The target is a cupin domain-containing protein from Hyphomicrobiales.

Target sequence: MAWQVCARSKSGEEGSTMSDGSKKVAGVLKAADVTTFKGDPNIYTGQVLANRLGYAEHPEGLTLHLVTFFDGACTNWHIHPAGQILHVTTGVGQFQREGEEVVTLLPGDTVTIEPNVRHWHGAAKGQLFAHLAINGDKAPQWFEQVDRS

Starting minibinder: MSEEERRERIAREANRELEALALRFFNGEAEPGDVERLFEAARNSTRGVPYPVEDEDGEIAFWVTAKLPGGLQIFLFFDEDLRLLEAYSADYAR

This is the structural model for those sequences.
Amino acid sequence: MAWQVCARSKSGEEGSTMSDGSKKVAGVLKAADVTTFKGDPNIYTGQVLANRLGYAEHPEGLTLHLVTFFDGACTNWHIHPAGQILHVTTGVGQFQREGEEVVTLLPGDTVTIEPNVRHWHGAAKGQLFAHLAINGDKAPQWFEQVDRS
Amino acid sequence: MSEEERRERIAREANRELEALALRFFNGEAEPGDVERLFEAARNSTRGVPYPVEDEDGEIAFWVTAKLPGGLQIFLFFDEDLRLLEAYSADYAR
């Protein structure tokens, strides 16, 4: 499943010159207007919730998401052709590049993942884990589920 | 009172209410009417956010997060009838 770049959206009342105090400001997504969607069970194990937060239209395009993993939830092995940055906001996670050791991720930690490097990440056992994801505007490629036993 | 001062007072009151209510839910001590107050407090706070969930086939229909003093963040997940399904706490600062 590829993320579509989330453009700012608001229910526009074209031709309505409405109250100045309630008008949304272009380019600003208020927290109250953020919606949550469930992660696709074909590319995640366990329960995952995601929030589309933004898109930068520069020549390469960048997306920003907040992703929250429940206890035991994780991604499949995958790659991002344009790379990825994860910044941990909450909880305790695990991250692994293929062929490397599993590392623990804590709030404030940042992972920079090179293009086309196979990796996975998710919540540590018994923990909730949330991170920001900054991706280049190219769809990830998803592979097999992770064996965490 | 200026508009800015009024907003600041509302947010401080909402933050206190949010902390108390989030803990009541997390500890299994919520009472009738607390869920509506929780959502209102989160909406008016600077430390919490209520979210709808788009997946109507899923059990979770709403969730609320609350950042408490001391670096603890509480997560509360509700069904479409606003019944609490799950609660978590986690550190949000290092």

All structures and changes in binding described here are computed predictions, and none has been measured.

## Candidate 1: D91L and R94Q

Binder Asp91, on strand 4, makes a backbone hydrogen bond with target Gly91, while loop residue Arg94 has no lasting contact. The double mutant is predicted to bind more strongly than the starting design, so both mutations stay. The pose shifts, Leu91 keeps the backbone bond, and Gln94 remains free. The contacts don't explain the gain, and neither mutation can be credited alone.

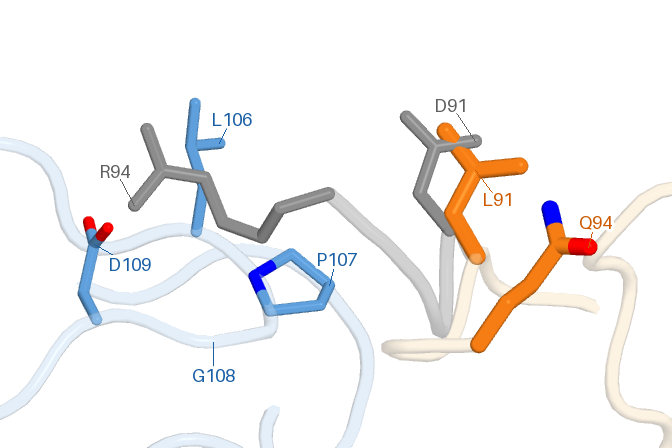
D91L and R94Q near target Leu106, Pro107, Gly108 and Asp109, with old side chains gray, new ones orange and target residues blue. In every panel, a dashed line is a polar contact in that particular model; the description keeps to bonds found in a majority of the models.

## Candidate 2: Y88F

Binder Tyr88, also on strand 4, rests against target Phe70 and Leu128. Per the model, Y88F probably leaves recognition intact, and it is not adopted. Phe88 touches the same residues, though the pose moves and binder Phe77 loses target Leu128. The hydroxyl seems dispensable.

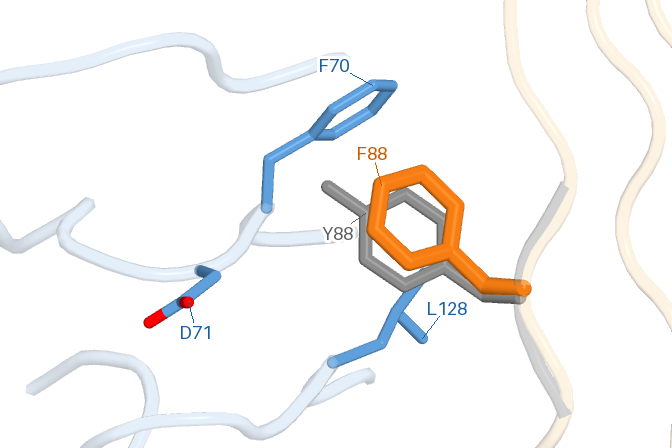
Y88F with target Phe70, Asp71 and Leu128.

## Candidate 3: P52R

Binder Pro52, on strand 1, pairs its backbone with target Thr36. The P52R variant looks like a better binder in the prediction and becomes the best design so far. Arg52 keeps that hydrogen bond in a shifted pose. Proline lacks a backbone NH and restricts strand geometry, so replacing it may ease the pairing.

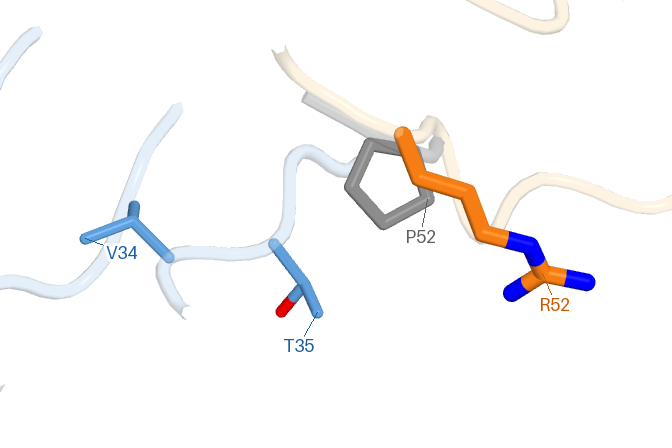
P52R with target Val34 and Thr35.

## Candidate 4: D55E and Q73R

Binder Asp55 sits in a loop with no steady contact at this stage, while Gln73, on strand 3, lies against target Thr90 and hydrogen-bonds to it. Predicted binding is far weaker than for the best design so far, and both mutations are dropped. No reliable pose emerges. Arginine may fit poorly beside Thr90, but D55E could also be responsible.

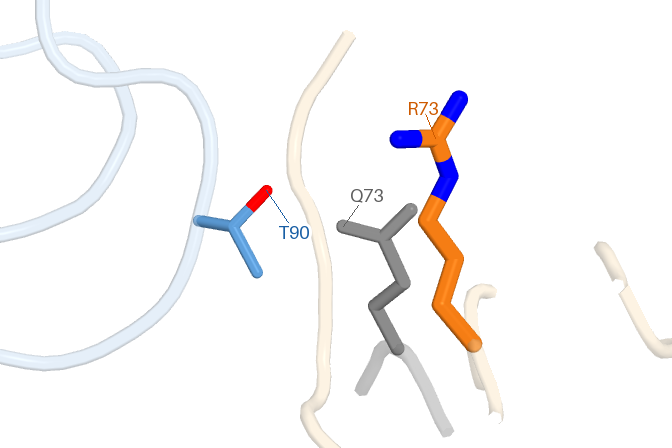
Q73R with target Thr90.

## Candidate 5: F77L

Binder Phe77, on strand 3, contacts a hydrophobic patch formed by target Leu49, Phe70 and Leu128. According to the model, F77L probably impairs recognition severely, so Phe77 stays. The variant cannot be placed on the target with confidence. In this sequence context, the smaller leucine may leave too much of the patch uncovered.

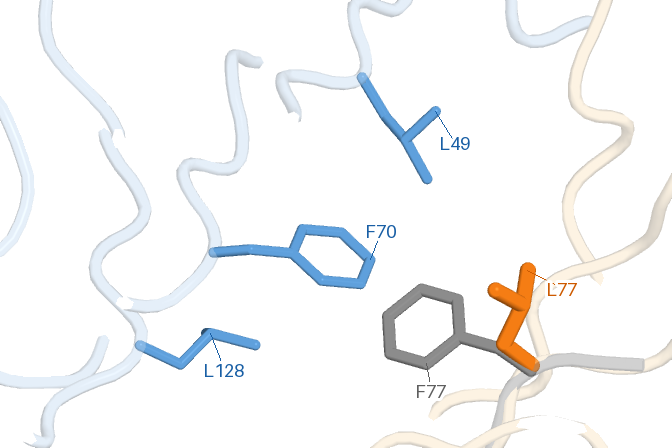
F77L overlaid on the earlier pose, with target Leu49, Phe70 and Leu128.

## Candidate 6: F77Y and A93S

Binder Phe77 covers that same patch, and loop residue Ala93 touches target Pro107 and forms a backbone hydrogen bond with Thr89. This variant looks like a much worse binder in the prediction and is discarded. Ser93 keeps alanine's contacts, while Tyr77 trades target Leu128 for Gln47. As the pose moves, binder Ile60 leaves target Phe70, and binder Trp63 and Tyr88 pick up contacts. The added hydroxyl at 77 may displace the packing, though its effect is not isolated.

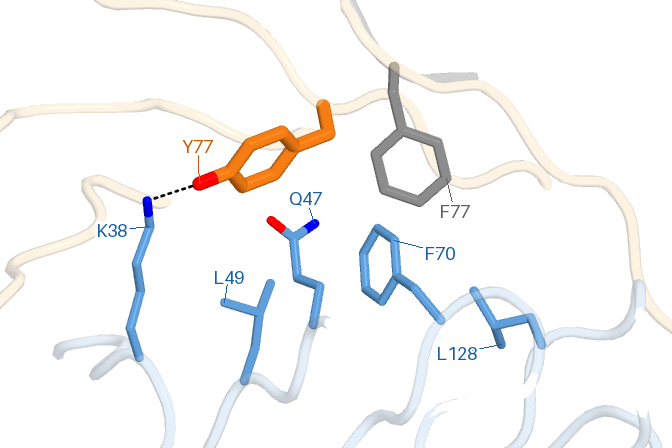
F77Y with target Lys38, Gln47, Leu49, Phe70 and Leu128.

## Candidate 7: E19R and Q73E

Binder Glu19, on helix 1, has no stable contact, and Gln73 hydrogen-bonds to target Thr90. Computed binding is stronger than for the best design so far, and both mutations carry forward. Arg19 stays clear of the target, while Glu73 preserves the packing and hydrogen bond with Thr90. A carboxylate is a good acceptor for a threonine hydroxyl, which may help, but E19R could also contribute.

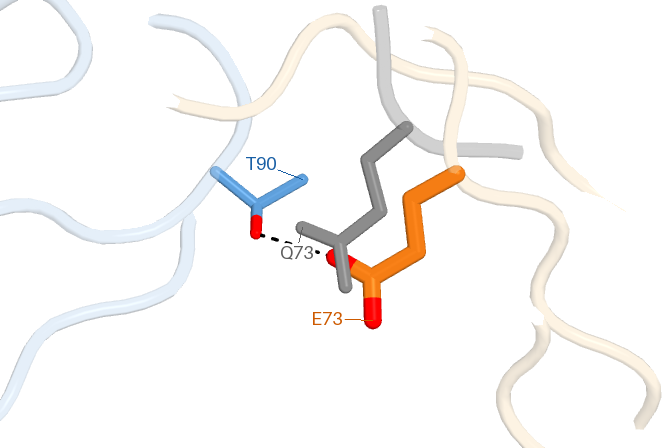
Q73E with target Thr90.

## Candidate 8: L82N

Binder Leu82 lies in a loop and makes no persistent target contact. Per the model, L82N probably damages recognition badly, and it is rejected. The variant has no dependable pose. Interface contacts don't account for this, but the leucine may support the binder's own fold.

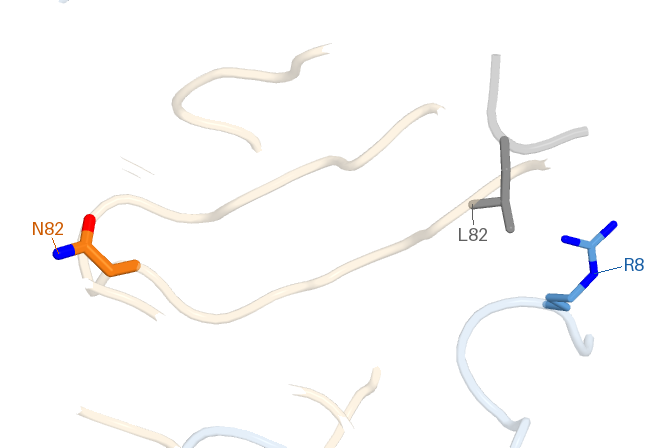
L82N overlaid on the earlier pose, with target Arg8.

## Candidate 9: L91F and Y92L

Binder Leu91 pairs its backbone with target Gly91, and the adjacent loop residue Tyr92 leans on target Thr90. The variant looks like a far poorer binder in the prediction, so neither mutation is kept. Phe91 retains the backbone bond, but Leu92 only grazes target Thr89, Thr90 and Pro107. Losing the ring against Thr90 is a plausible cause, although the bulkier Phe91 may share the blame.

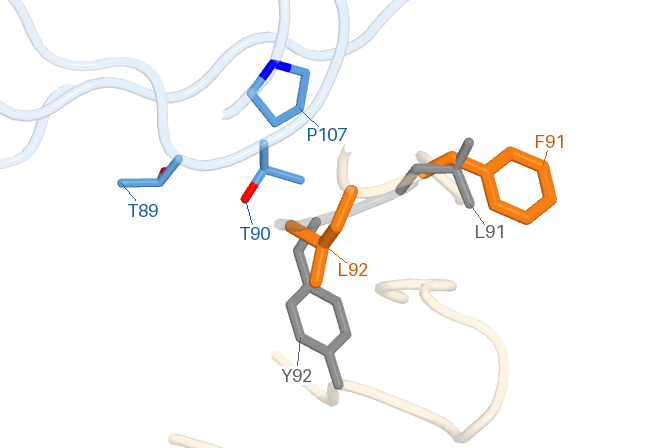
L91F and Y92L with target Thr89, Thr90 and Pro107.

## Candidate 10: Y88L

Binder Tyr88 spans target Phe70 and Leu128. With Y88L, predicted binding falls well below that of the best design so far, and tyrosine stays. Leu88 reaches only Phe70. In the shifted pose, binder Ile60 and Glu86 lose Phe70, and binder Glu54 stops packing against target Thr35. Since phenylalanine is tolerated here, the aromatic ring is probably what matters.

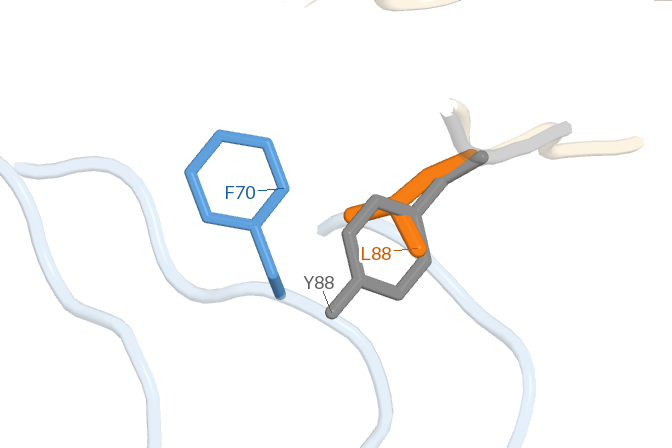
Y88L with target Phe70, the previous binder overlaid on the new pose.

## Candidate 11: F77S

Binder Phe77 again starts against target Leu49, Phe70 and Leu128. The model suggests that F77S greatly impairs recognition, and it is set aside. Ser77 holds no steady contact and the pose moves, taking binder Ile60 and Glu86 off target Phe70 and binder Tyr51 off target Asn51. A small polar side chain probably cannot cover this greasy surface.

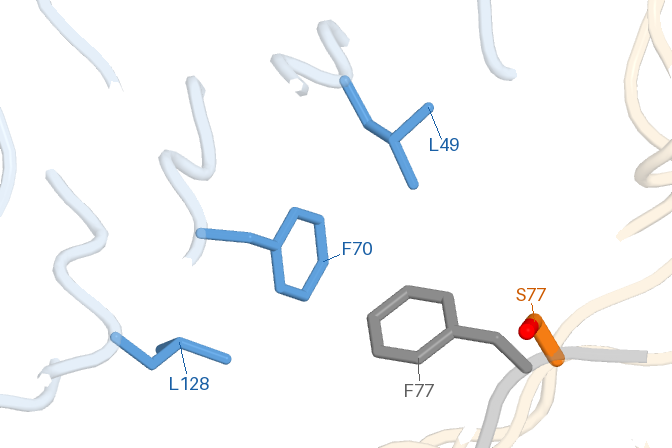
F77S with target Leu49, Phe70 and Leu128.

## Candidate 12: G58S

Binder Gly58, in the loop after strand 1, only brushes target Lys38. The G58S variant looks like a better binder in the prediction and becomes the best design so far. Ser58 packs against Lys38, binder Asp55 hydrogen-bonds to that lysine's backbone, and binder Asp57 forms a salt bridge with it. Binder Glu54 loses its packing against target Thr35. Serine is less flexible than glycine and may settle the acidic loop around the lysine.

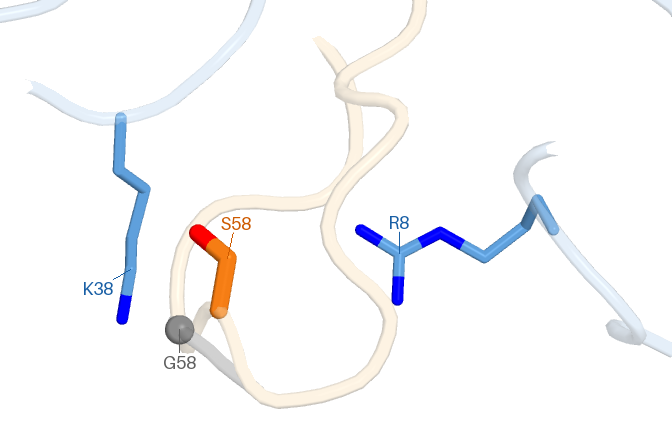
G58S with target Arg8 and Lys38.

## Candidate 13: E86S

Binder Glu86, on strand 4, lies against target Phe70. Predicted binding for E86S is on par with the best design so far, which stays unchanged. Ser86 makes only glancing contact with the ring, suggesting that the glutamate's packing adds little.

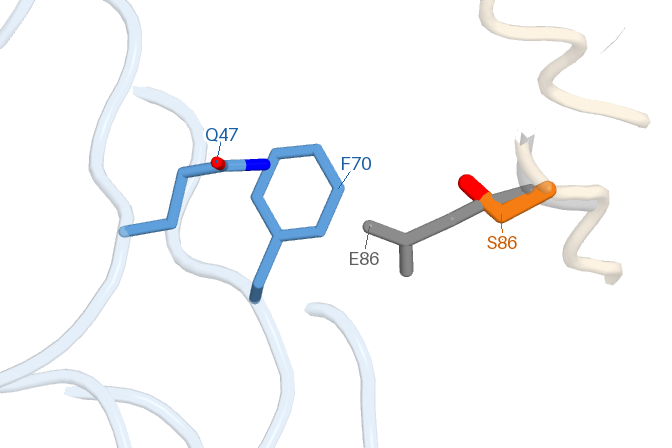
E86S with target Gln47 and Phe70.

## Candidate 14: W63T and E86L

Binder Trp63, on strand 2, hydrogen-bonds to target Thr36 and packs against Thr36 and Leu49, while Glu86 touches target Phe70. Per the model, this pair probably impairs recognition heavily, and it is dropped. No convincing pose is found. Threonine cannot match the indole's reach or surface, making W63T the likelier cause, but neither mutation is tested alone.

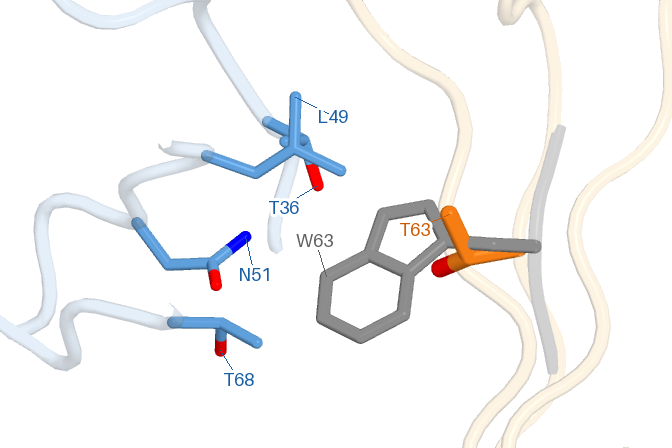
W63T overlaid on the earlier pose, with target Thr36, Leu49, Asn51 and Thr68.

## Candidate 15: F62Y

Binder Phe62, on strand 2, has no lasting contact with the target. In the prediction, F62Y looks like neither a better nor a worse binder, and it is not kept. Tyr62 finds no partner either, which probably explains the lack of change.

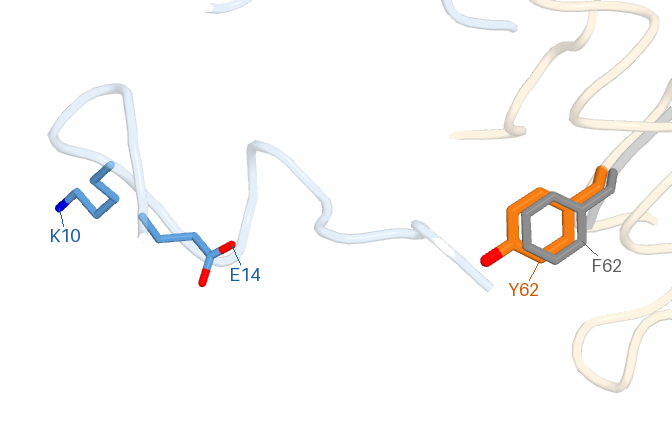
F62Y with target Lys10 and Glu14.

## Candidate 16: F77L and E86S

Binder Phe77 contacts target Leu49, Phe70 and Leu128, and Glu86 also touches Phe70. Predicted binding is stronger than for the best design so far, and both mutations are adopted. Leu77 touches only Phe70, and Ser86 has no steady contact. Binder Trp63 gains target Thr68 and Phe70, binder Ile60 moves from Phe70 to Gln47, and binder Ser58 loses target Lys38.

Separately, F77L was strongly unfavorable and E86S neutral. Shrinking both may let the sheet repack around Phe70. However, E19R, Q73E and G58S have also arrived since F77L was first tried, so the reversal cannot be assigned to E86S alone.

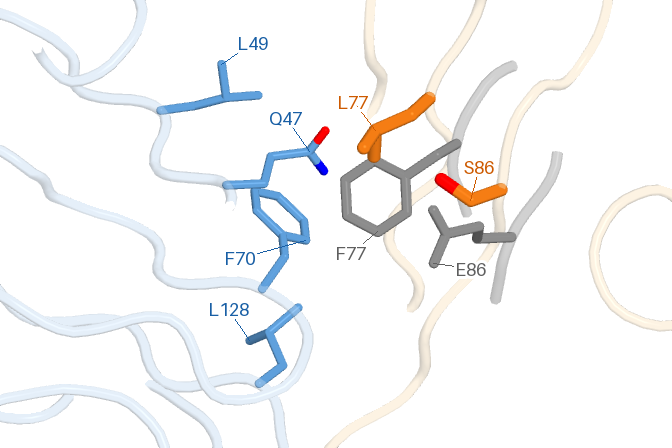
F77L and E86S with target Gln47, Leu49, Phe70 and Leu128.

## Candidate 17: R52Q and L77V

Binder Arg52 now packs against target Arg8 while pairing its backbone with Thr36, and Leu77 touches target Phe70. According to the model, these mutations probably weaken recognition drastically, and both are rejected. The pose becomes too uncertain to interpret. Valine may be too short to reach Phe70, or glutamine may lose the Arg8 contact.

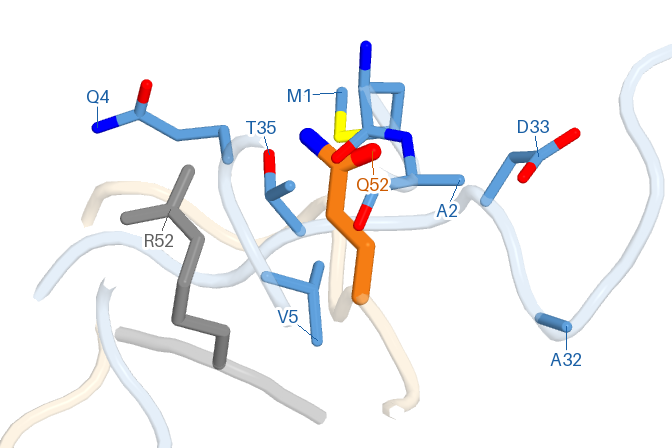
R52Q overlaid on the earlier pose, with nearby target residues including Val5, Asp33 and Thr35.

## What this target wants

The best design overall is candidate 16, carrying E19R, P52R, G58S, Q73E, F77L, E86S, D91L and R94Q. It has a confidently modelled interface and is predicted to bind far better than the starting design.

Final sequence: MSEEERRERIAREANRELRALALRFFNGEAEPGDVERLFEAARNSTRGVPYRVEDEDSEIAFWVTAKLPGGLEIFLLFDEDLRLLSAYSALYAQ

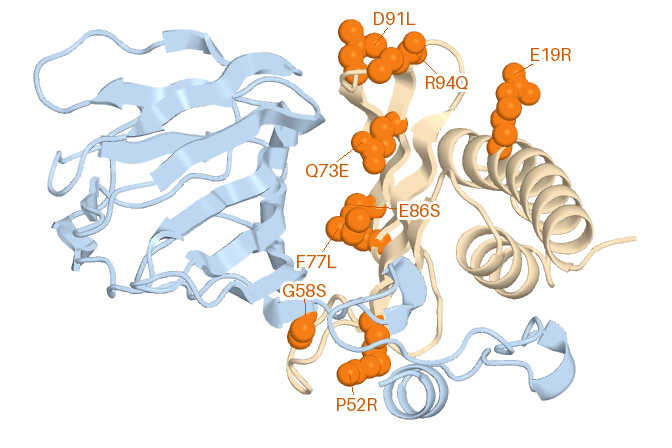
The final complex, with the target pale blue, the binder pale orange and side chains that differ from the start as orange spheres.

The predictions favor backbone pairing on both sides of the site: binder positions 52 and 54 with target Thr36, and binder 91 and 93 with target Gly91 and Thr89. Arginine is preferred to proline at 52. In the following loop, they favor serine at 58 and acidic side chains, with Asp55 and Asp57 engaging target Lys38 and Glu54 forming a salt bridge to the target's own Arg52.

Across target Leu49, Thr68, Phe70 and Leu128, the favored surface is hydrophobic, built from binder Ile60, Trp63, Phe75, Leu77 and an aromatic ring at 88. Position 77 depends on context, with leucine favored only in the later design carrying Ser86. At target Thr90, the best design offers a hydrogen-bond acceptor, Glu73, and the ring of Tyr92.

The predictions argue against serine at 77, leucine at 88 and asparagine at 82, even though Leu82 has no steady target contact. Q73R, W63T, F77Y, L77V and Y92L also deserve caution, but each was tried only alongside another mutation, so its own cost is uncertain.